# Varying an antibody Fv against a bacterial MoaD/ThiS family protein

The target was a bacterial MoaD/ThiS family protein, possibly a single domain of it, and the binder was an antibody Fv. Every complex was a computed model, and every binding outcome a prediction drawn from it.

Target: MNVKIKLFQDYKQYHDTPEYELELPAGTTAGEIVRQLGIKGPELAYLILILKGKRVYEEYVLQDGDELVFAAPIGGG

Starting design: VH: EVKLVESGGGLVAPGGSLKLSCAASGFSLSTSVMSWVRQTPEKRLEWVAYILGLTGKKYYPDTVKGRFTISRDNAKNTLYLQMSSLKSEDTAIYYCIRDTWTSSYWGQGTTLTVSS VL: DVLMTQTPLSLPVSLGDQASISCRSSQTLLYSKGKNLLEWYLQKPGQSPKLLIYRASNRASGVPDRFSGSGSGTDFTLKISRVEAEDLGVYYCFQDYDYPLTFGGGTKLEIK

Backbone model:
């Protein structure tokens, strides 16, 4: 399946380009992408995963054509 | 079925070099997080290398940084650990590991002995 | 570095007993409400380690329900409700919260 990844703010540091597409096995979760990018420590604790304008969590099973956004809260909260 | 088979271990003098191999089957290295973990003679487990499947970024603890290099050949589906400037404290069983969000698969290990 | 401290170092039991193994981390492993980057492994004699529990409380595929993980932040527990002979070996906790990735020192589960 194909998924688009968008990295905002400090999460841009985890890939050469801030937007890219991935071909993934069926059943891949959002949490696997987080692991594959190597996000750890405090950046993981503040990470917000967004799909179609709504927050999702690492258990979310990705679907073909999904667009997963990585962002942090703005303005200290 | 996921299989990981390590090879290339042996006896090496201090200051020497050795390259370990891990033949993988049942999954693609190009989409997997792979690592090397060693087990000392005292049975302690120590992480020594990590390579991200999607980006190819590599991570090491300070104890091996600059001496060890993790790498992969996606066409051969084989993971490597190039070790140099070997010390007696590098003596261990070296395990090849595939990690996912919900699983962790370990090979049988290959033994490195660093001794004069 | 995140220091992982396991207690006890050795845990002698009789078959059928409940066993409890503790792991404490020098830093929080909590990355989201109720979610901790802590794993438990069992290494049986002559074998490589096998994953039992991921993210503190989830059993890996094929792991019997007599194994349960609990705890949060810096204090974690692995419980075995009824020890069987196949459960003997060394148990390790492991954190994947921050680099370097670190293991506990191990707890040997053995027959009295």
């Amino acid at each position: 399946m194909n998924v688009k990844i968008k990295l905002f703010q400090d999460y841009k540091q985890y890939h050469d380009t801030p937007e890219y597409e991935l071909e993934l096995p069926a059943g891949t979760t959002a949490g696997e992408i987080v692991r594959q990018l190597g996000i750890k420590g405090p950046e993981l604790a503040y990470l917000i995963l967004i799909l179609k304008g709504k927050r999702v969590y690492e258990e979310y099973v990705l679907q073909d054509g999904d667009e997963l956004v990585f962002a942090a809260p703005i303005g200290g909260g | 079925e996921v299989k990981l088979v390590e090879s290339g271990g042996g006896l090496v003098a201090p200051g020497g070099s050795l390259k370990l191999s891990c033949a993988a089957s049942g999954f693609s290295l190009s989409t997997s997080v792979m690592s090397w973990v060693r087990q000392t003679p005292e049975k302690r487990l120590e992480w020594v290398a990590y390579i991200l499947g999607l980006t190819g970024k590599k991570y090491y603890p300070d104890t091996v940084k600059g001496r060890f290099t993790i790498s992969r050949d996606n066409a051969k589906n084989t993971l490597y650990l190039q070790m140099s400037s070997l010390k007696s404290e590098d003596t261990a069983i070296y395990y090849c590991i595939r990690d996912t969000w919900t699983s962790s698969y370990w090979g049988q290990g290959t033994t490195l002995t660093v001794s004069s | 570095d995140v220091l992982m401290t396991q207690t006890p170092l050795s845990l002698p039991v009789s078959l059928g007993d409940q066993a409890s193994i503790s792991c404490r981390s020098s830093q929080t492993l909590l990355y989201s409400k109720g979610k901790n980057l802590l794993e438990w492994y069992l290494q049986k004699p002559g074998q490589s380690p096998k994953l039992l529990i991921y993210r503190a409380s989830n059993r890996a595929s094929g792991v019997p329900d007599r194994f349960s993980g609990s705890g949060s932040g810096t204090d974690f527990t692995l419980k075995i409700s009824r020890v069987e002979a196949e459960d003997l070996g060394v148990y390790y906790c492991f954190q994947d919260y921050d680099y370097p990735l670190t293991f506990g020192g191990g707890t040997k589960l053995e027959i009295k």

Numbering is sequential along each chain. Binder residues are marked VH or VL, and residues named without a chain belong to the target.

The starting design sat across a target helix and neighbouring loops. VH W101 lay against G31, R35 and E58, while CDR-H2 reached Q13, L22, Q36 and G38. VL D96 formed salt bridges with R35 and K40, VL Y97 met the G41 backbone, and CDR-L1 touched L44, E58 and E59. This design was the first reference.

## Variant 1

VH W to L at position 101 came with VL Y to F at 31, E to Y at 39 and D to Q at 96. The tryptophan and tyrosine had flanked E58, the aspartate had paired with R35 and K40, and the glutamate had grazed R35.

What these substitutions produced was far weaker predicted binding. No reliable pose emerged. Losing a large ring and two acids near R35 may have been too much at once.

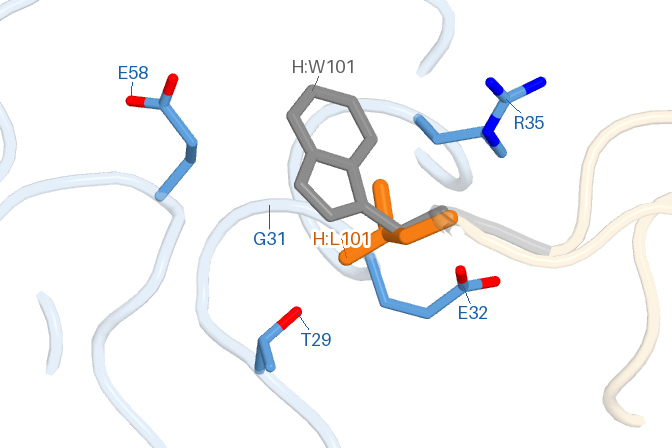
VH W to L at position 101, overlaid on the earlier pose near R35 and E58, with the old side chain gray, the new one orange and target residues blue. Each close-up shows one of several predicted models, with close polar atoms joined by dashes; only those that persist from model to model count as bonds in the text.

## Variant 2

VH took L to H at position 52 and W to N at 101, and VL took Y to L at 97 and Y to W at 99. The old residues had touched G38, the R35 helix, G41 and K40, respectively.

Engineered into the reference, the set greatly loosened predicted binding. The model could not place the Fv with confidence. Tryptophan loss was shared with variant 1, making it a suspect.

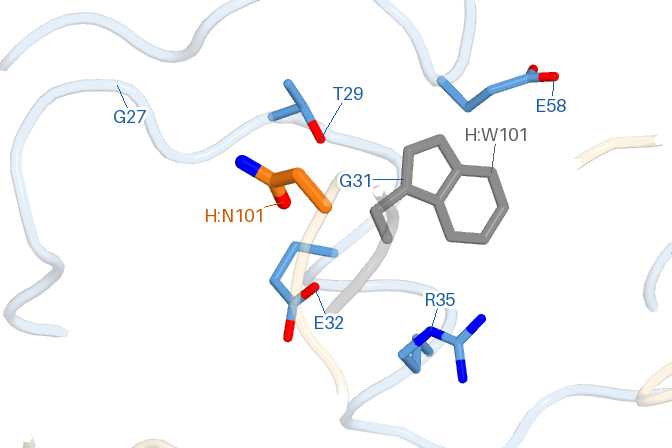
VH W to N at position 101, overlaid on the earlier pose near G31, E32, R35 and E58.

## Variant 3

VH L to Y at position 52 accompanied T to N at 100. The leucine had rested on G38, and the threonine backbone had hydrogen-bonded to R35.

On this prediction, the pair would leave binding about the same, so the reference stayed. The tyrosine covered Q36 and G38, but the asparagine only brushed R35 and VH W101 lost its backbone bond to E32. Gains and losses may have cancelled.

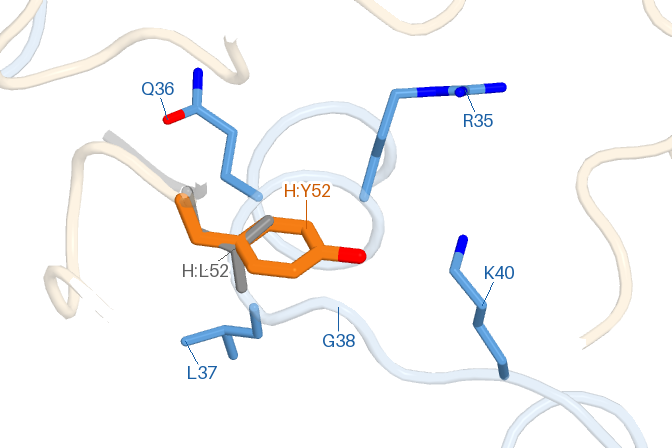
VH L to Y at position 52, beside Q36, L37 and G38.

## Variant 4

The substitutions were VH Y to H at position 50 and T to V at 55, with VL L to V at 101. The leucine had contacted K40, while the tyrosine had skimmed R35 and K40, and the threonine Y14, H15 and L37.

Against the reference, this variant likely tied on binding and was not kept. VH V55 met H15 and VL Y97 reached P42, perhaps offsetting the reduced contact of VL V101 and D96 with K40.

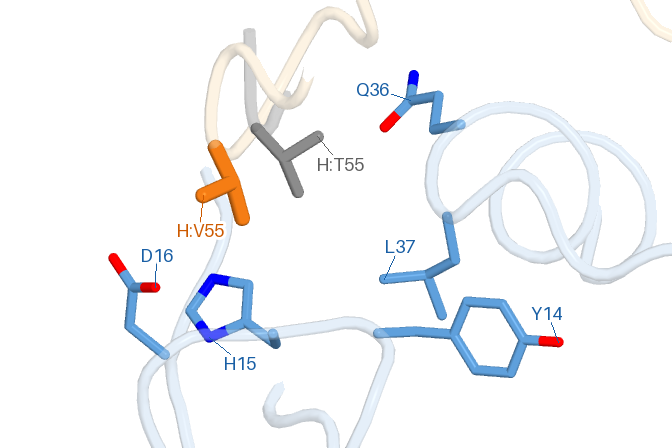
VH T to V at position 55, beside Y14, H15 and D16.

## Variant 5

VH T to F at position 31 joined VL D to N at 98 and Y to G at 99. The threonine backbone had bonded to Q36, the aspartate had grazed K40, and the tyrosine had lain against it.

Judged against the reference, the modelled hold was firmer, and this variant became the reference. VH F31 kept the backbone bond and added L24. VL N98 and G99 touched little, but VL Y97 gained L44 and another bond to G41, suggesting that CDR-L3 had settled better.

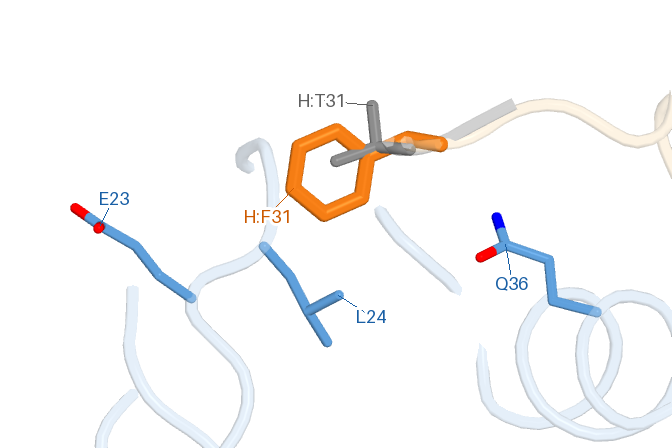
VH T to F at position 31, beside E23, L24 and Q36.

## Variant 6

VH took L to S at position 52 and T to R at 100. The leucine had spanned Q36 to G38, and the threonine had lightly touched E32 and R35.

Predicted binding showed a large loss relative to the reference. The arginine paired with E32, but VH W101 lost its backbone bond there, and the serine made little contact. A positive charge so near R35 may have been costly.

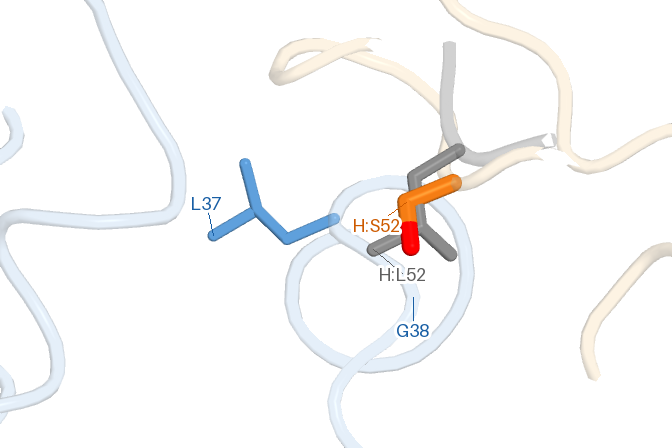
VH L to S at position 52, beside L37 and G38, with the old binder overlaid on the new pose.

## Variant 7

VH F to T at position 31 restored the original residue, alongside VL G to P at 99. The phenylalanine had touched L24 and Q36, while the glycine had no stable contact.

The pair produced tighter predicted binding and was carried forward. The threonine kept the backbone bond to Q36, so the L24 contact appeared dispensable. Proline restored packing against K40 and may have stiffened the loop.

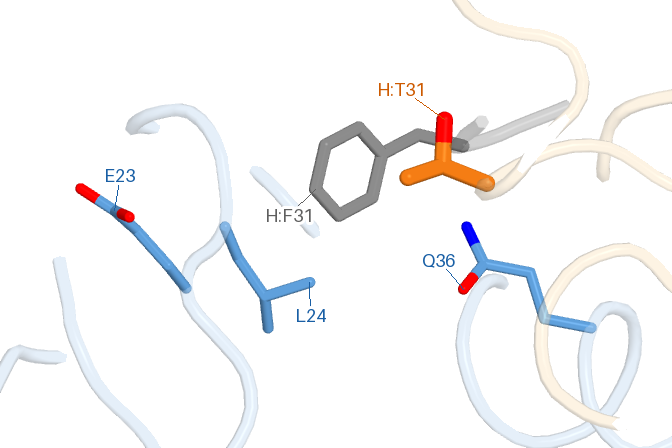
VH F to T at position 31, beside E23, L24 and Q36.

## Variant 8

VH T to M at position 55 and W to Y at 101 came with VL Y to L at 31 and Y to E at 97. The threonine had touched H15, and the tryptophan a patch including T29, E32 and E58. VL Y31 had met L44, A45 and E58, and VL Y97 had met G41 and L44.

Introduced into the reference, these substitutions sharply loosened predicted binding. No dependable pose remained, plausibly because both rings on L44 were gone and the tryptophan had shrunk.

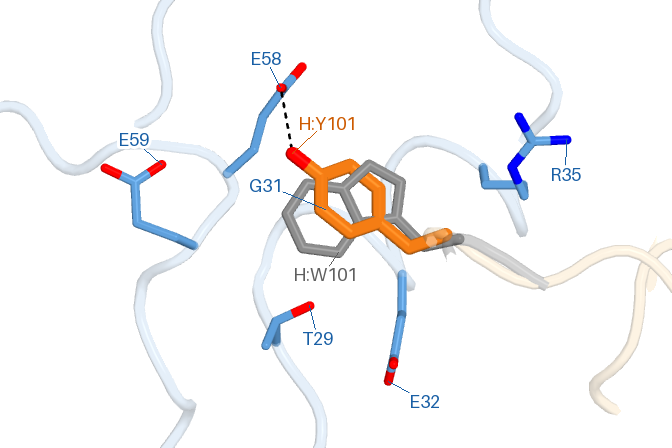
VH W to Y at position 101, beside G31, E32, R35 and E58.

## Variant 9

VH W to G at position 101 removed the ring lying across T29, G31, E32, E58 and E59. VL L to N at 101 replaced a contact with K40.

On this prediction, binding would be weaker, and the reference stayed. Both new residues scarcely reached the target, and VL D96 lost its salt bridge to R35. A new bridge from VL R55 to E58 apparently could not replace the lost packing.

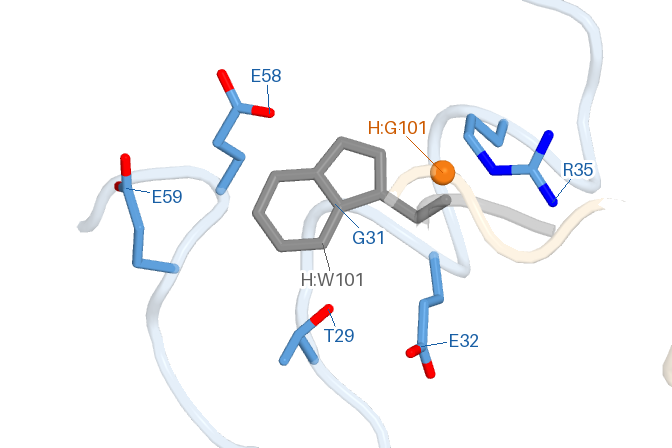
VH W to G at position 101, beside T29, G31, E32, R35 and E58.

## Variant 10

VH L to F at position 52 joined VL Y to L at 31, D to W at 96 and Y to V at 97. The leucine had touched G38, both tyrosines L44, and the aspartate R35 and K40.

Against the reference, this variant likely lost heavily on binding. Its pose was uncertain. The L44 rings were again missing, and tryptophan probably crowded a polar site.

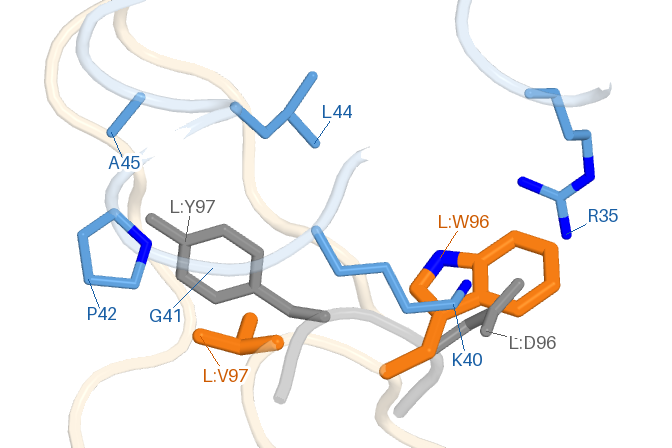
VL D to W at position 96 and Y to V at 97, overlaid on the earlier pose near R35, K40, G41 and L44.

## Variant 11

VL took L to D at position 37 and D to N at 96. The leucine had only brushed L44, while the aspartate had paired with R35 and bonded through its backbone to K40.

Judged against the reference, the computed hold was firmer, and both substitutions were kept. VL D37 took over the salt bridge to R35, while VL N96 retained the backbone bond and added a hydrogen bond to K40. Moving the charge seemed to give each basic residue a suitable partner.

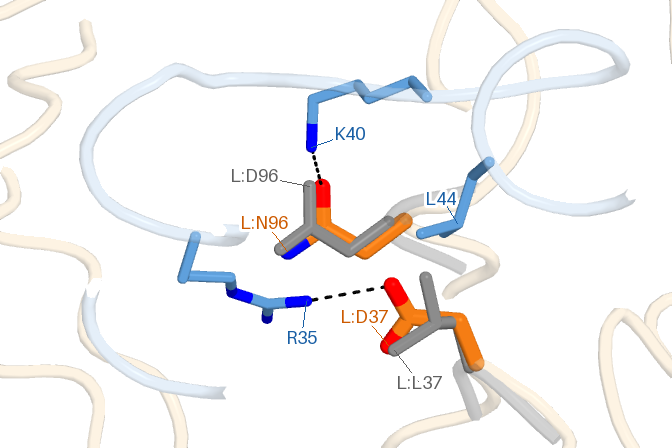
VL D to N at position 96 and L to D at 37, beside R35, K40 and L44.

## Variant 12

VH Y to L at position 50, L to G at 52 and T to H at 55 came with VL K to N at 35. The old residues had touched K40, L37 and G38, Y14 and H15, and E58 and E59, respectively.

The predicted result for binding was a gain, and this variant became the reference. VH H55 kept the Y14 and H15 packing and bonded to D16, while VL N35 replaced VL Y31 as a hydrogen-bond partner of E58. VH L50 and G52 touched little, but VH G53 gained a backbone bond to Q36. The smaller residues may together have let CDR-H2 sit closer.

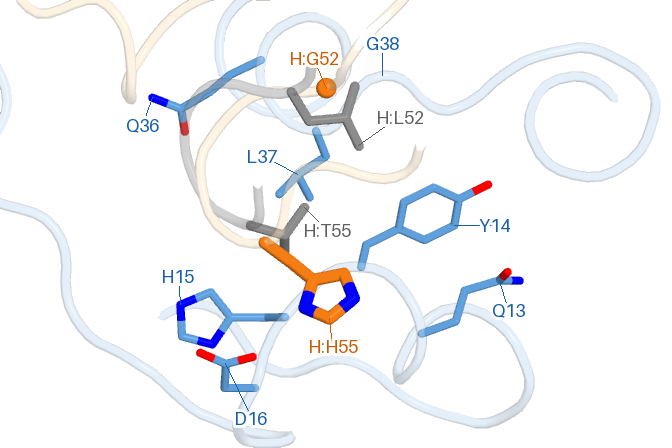
VH T to H at position 55 and L to G at 52, beside Y14, H15, D16 and Q36.

## Variant 13

VH took L to K at position 50 and H to F at 55. The leucine had skimmed K40, and the histidine had engaged Y14, H15 and D16.

What the pair produced was much weaker predicted binding, without a trustworthy pose. Lysine may have been repelled by K40, and phenylalanine could not hydrogen-bond to D16.

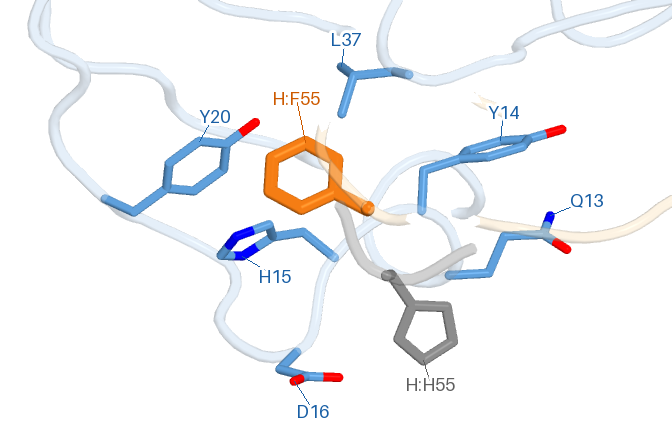
VH H to F at position 55, beside Y14, H15 and D16.

## Variant 14

VH D to P at position 99 accompanied VL Y to F at 31. The aspartate had formed a salt bridge with R35, and the tyrosine had rested on L44.

Built into the reference, the pair greatly loosened predicted binding, and no pose was convincing. Phenylalanine should still have suited L44, so the lost charge or a proline distortion of CDR-H3 seemed the likelier cause.

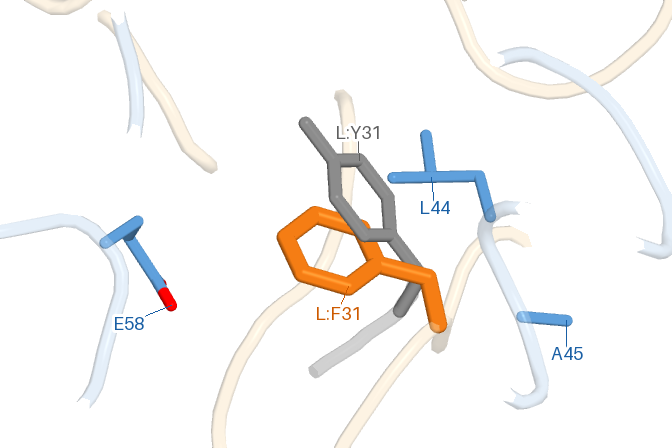
VL Y to F at position 31, beside L44, A45 and E58.

## Variant 15

VH took G to R at position 53, L to F at 54, Y to W at 59 and D to G at 99. The glycine had bonded to Q36, and the leucine had touched H15, Y20 and Q36. The tyrosine had met Y14, G38 and K40, and the aspartate R35.

On this prediction, binding would be far weaker. VH R53 kept the Q36 bond, but F54 of VH retained only H15, VH W59 lost Y14, and VH H55 lost its bond to D16. The VH 99 salt bridge also vanished. Added bulk probably unsettled CDR-H2.

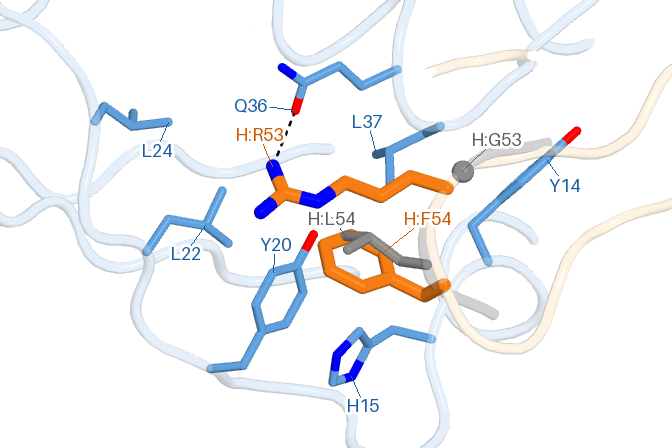
VH L to F at position 54 and G to R at 53, beside H15, Y20 and Q36.

## Variant 16

VH G to T at position 52 and D to Q at 99 joined VL P to D at 99. The glycine had grazed Q36 to G38, the aspartate had paired with R35, and the proline had contacted K40.

Against the reference, this variant likely lost by a wide margin on binding. The threonine reached L37, but the glutamine only brushed R35, VL D99 found no lasting partner, and VH K57 lost its bridge to E43. Removing the VH 99 charge again seemed a likely contributor.

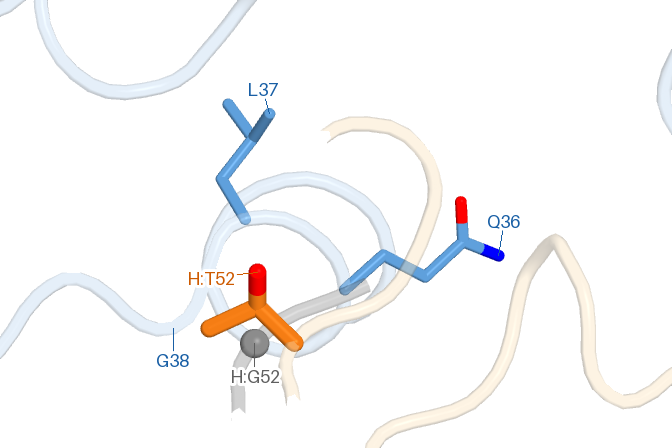
VH G to T at position 52, beside Q36, L37 and G38.

## The resulting design

Variant 12 was the best overall, with a confidently modelled interface and far better predicted binding than the start. It carried VH L50, G52 and H55, and VL N35, D37, N96, N98 and P99.

Final design: VH: EVKLVESGGGLVAPGGSLKLSCAASGFSLSTSVMSWVRQTPEKRLEWVALIGGLHGKKYYPDTVKGRFTISRDNAKNTLYLQMSSLKSEDTAIYYCIRDTWTSSYWGQGTTLTVSS VL: DVLMTQTPLSLPVSLGDQASISCRSSQTLLYSKGNNDLEWYLQKPGQSPKLLIYRASNRASGVPDRFSGSGSGTDFTLKISRVEAEDLGVYYCFQNYNPPLTFGGGTKLEIK

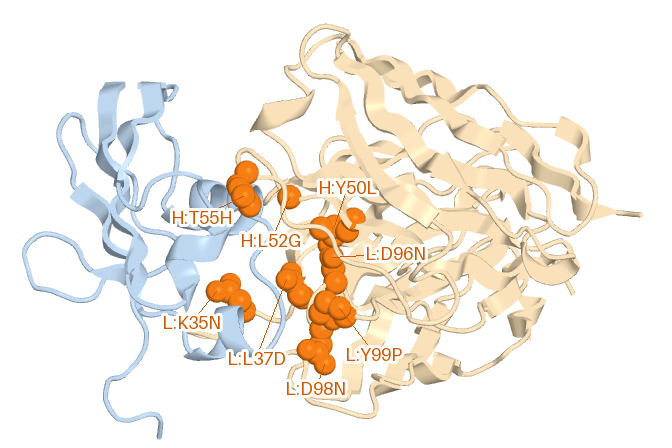
The whole final complex, with the target pale blue, the binder pale orange and side chains that differ from the start as orange spheres.

## What the target wants

The predictions favored acids around R35, supplied by VH D99, VL D37 and VL E39, with the broad ring of VH W101 covering G31 to E58 across the helix and neighbouring loop. At K40, they favored polar VL N96 and compact VL P99. Tyrosines at VL 31 and 97 covered L44, and VL S32 and N35 offered E58 neutral hydrogen-bond partners.

In CDR-H2, the favored arrangement had glycines at VH 52 and 53 beside Q36, leucine at VH 54, a polar ring at VH 55 facing D16, and VH K57 and Y59 reaching Q13 and Y14.

The predictions disfavored every variant that replaced VH W101, VH D99, VL Y31 or VL Y97, as well as those adding positive charge at VH 50 or 100. Substitutions always came in groups, so these preferences remain inferences about individual positions.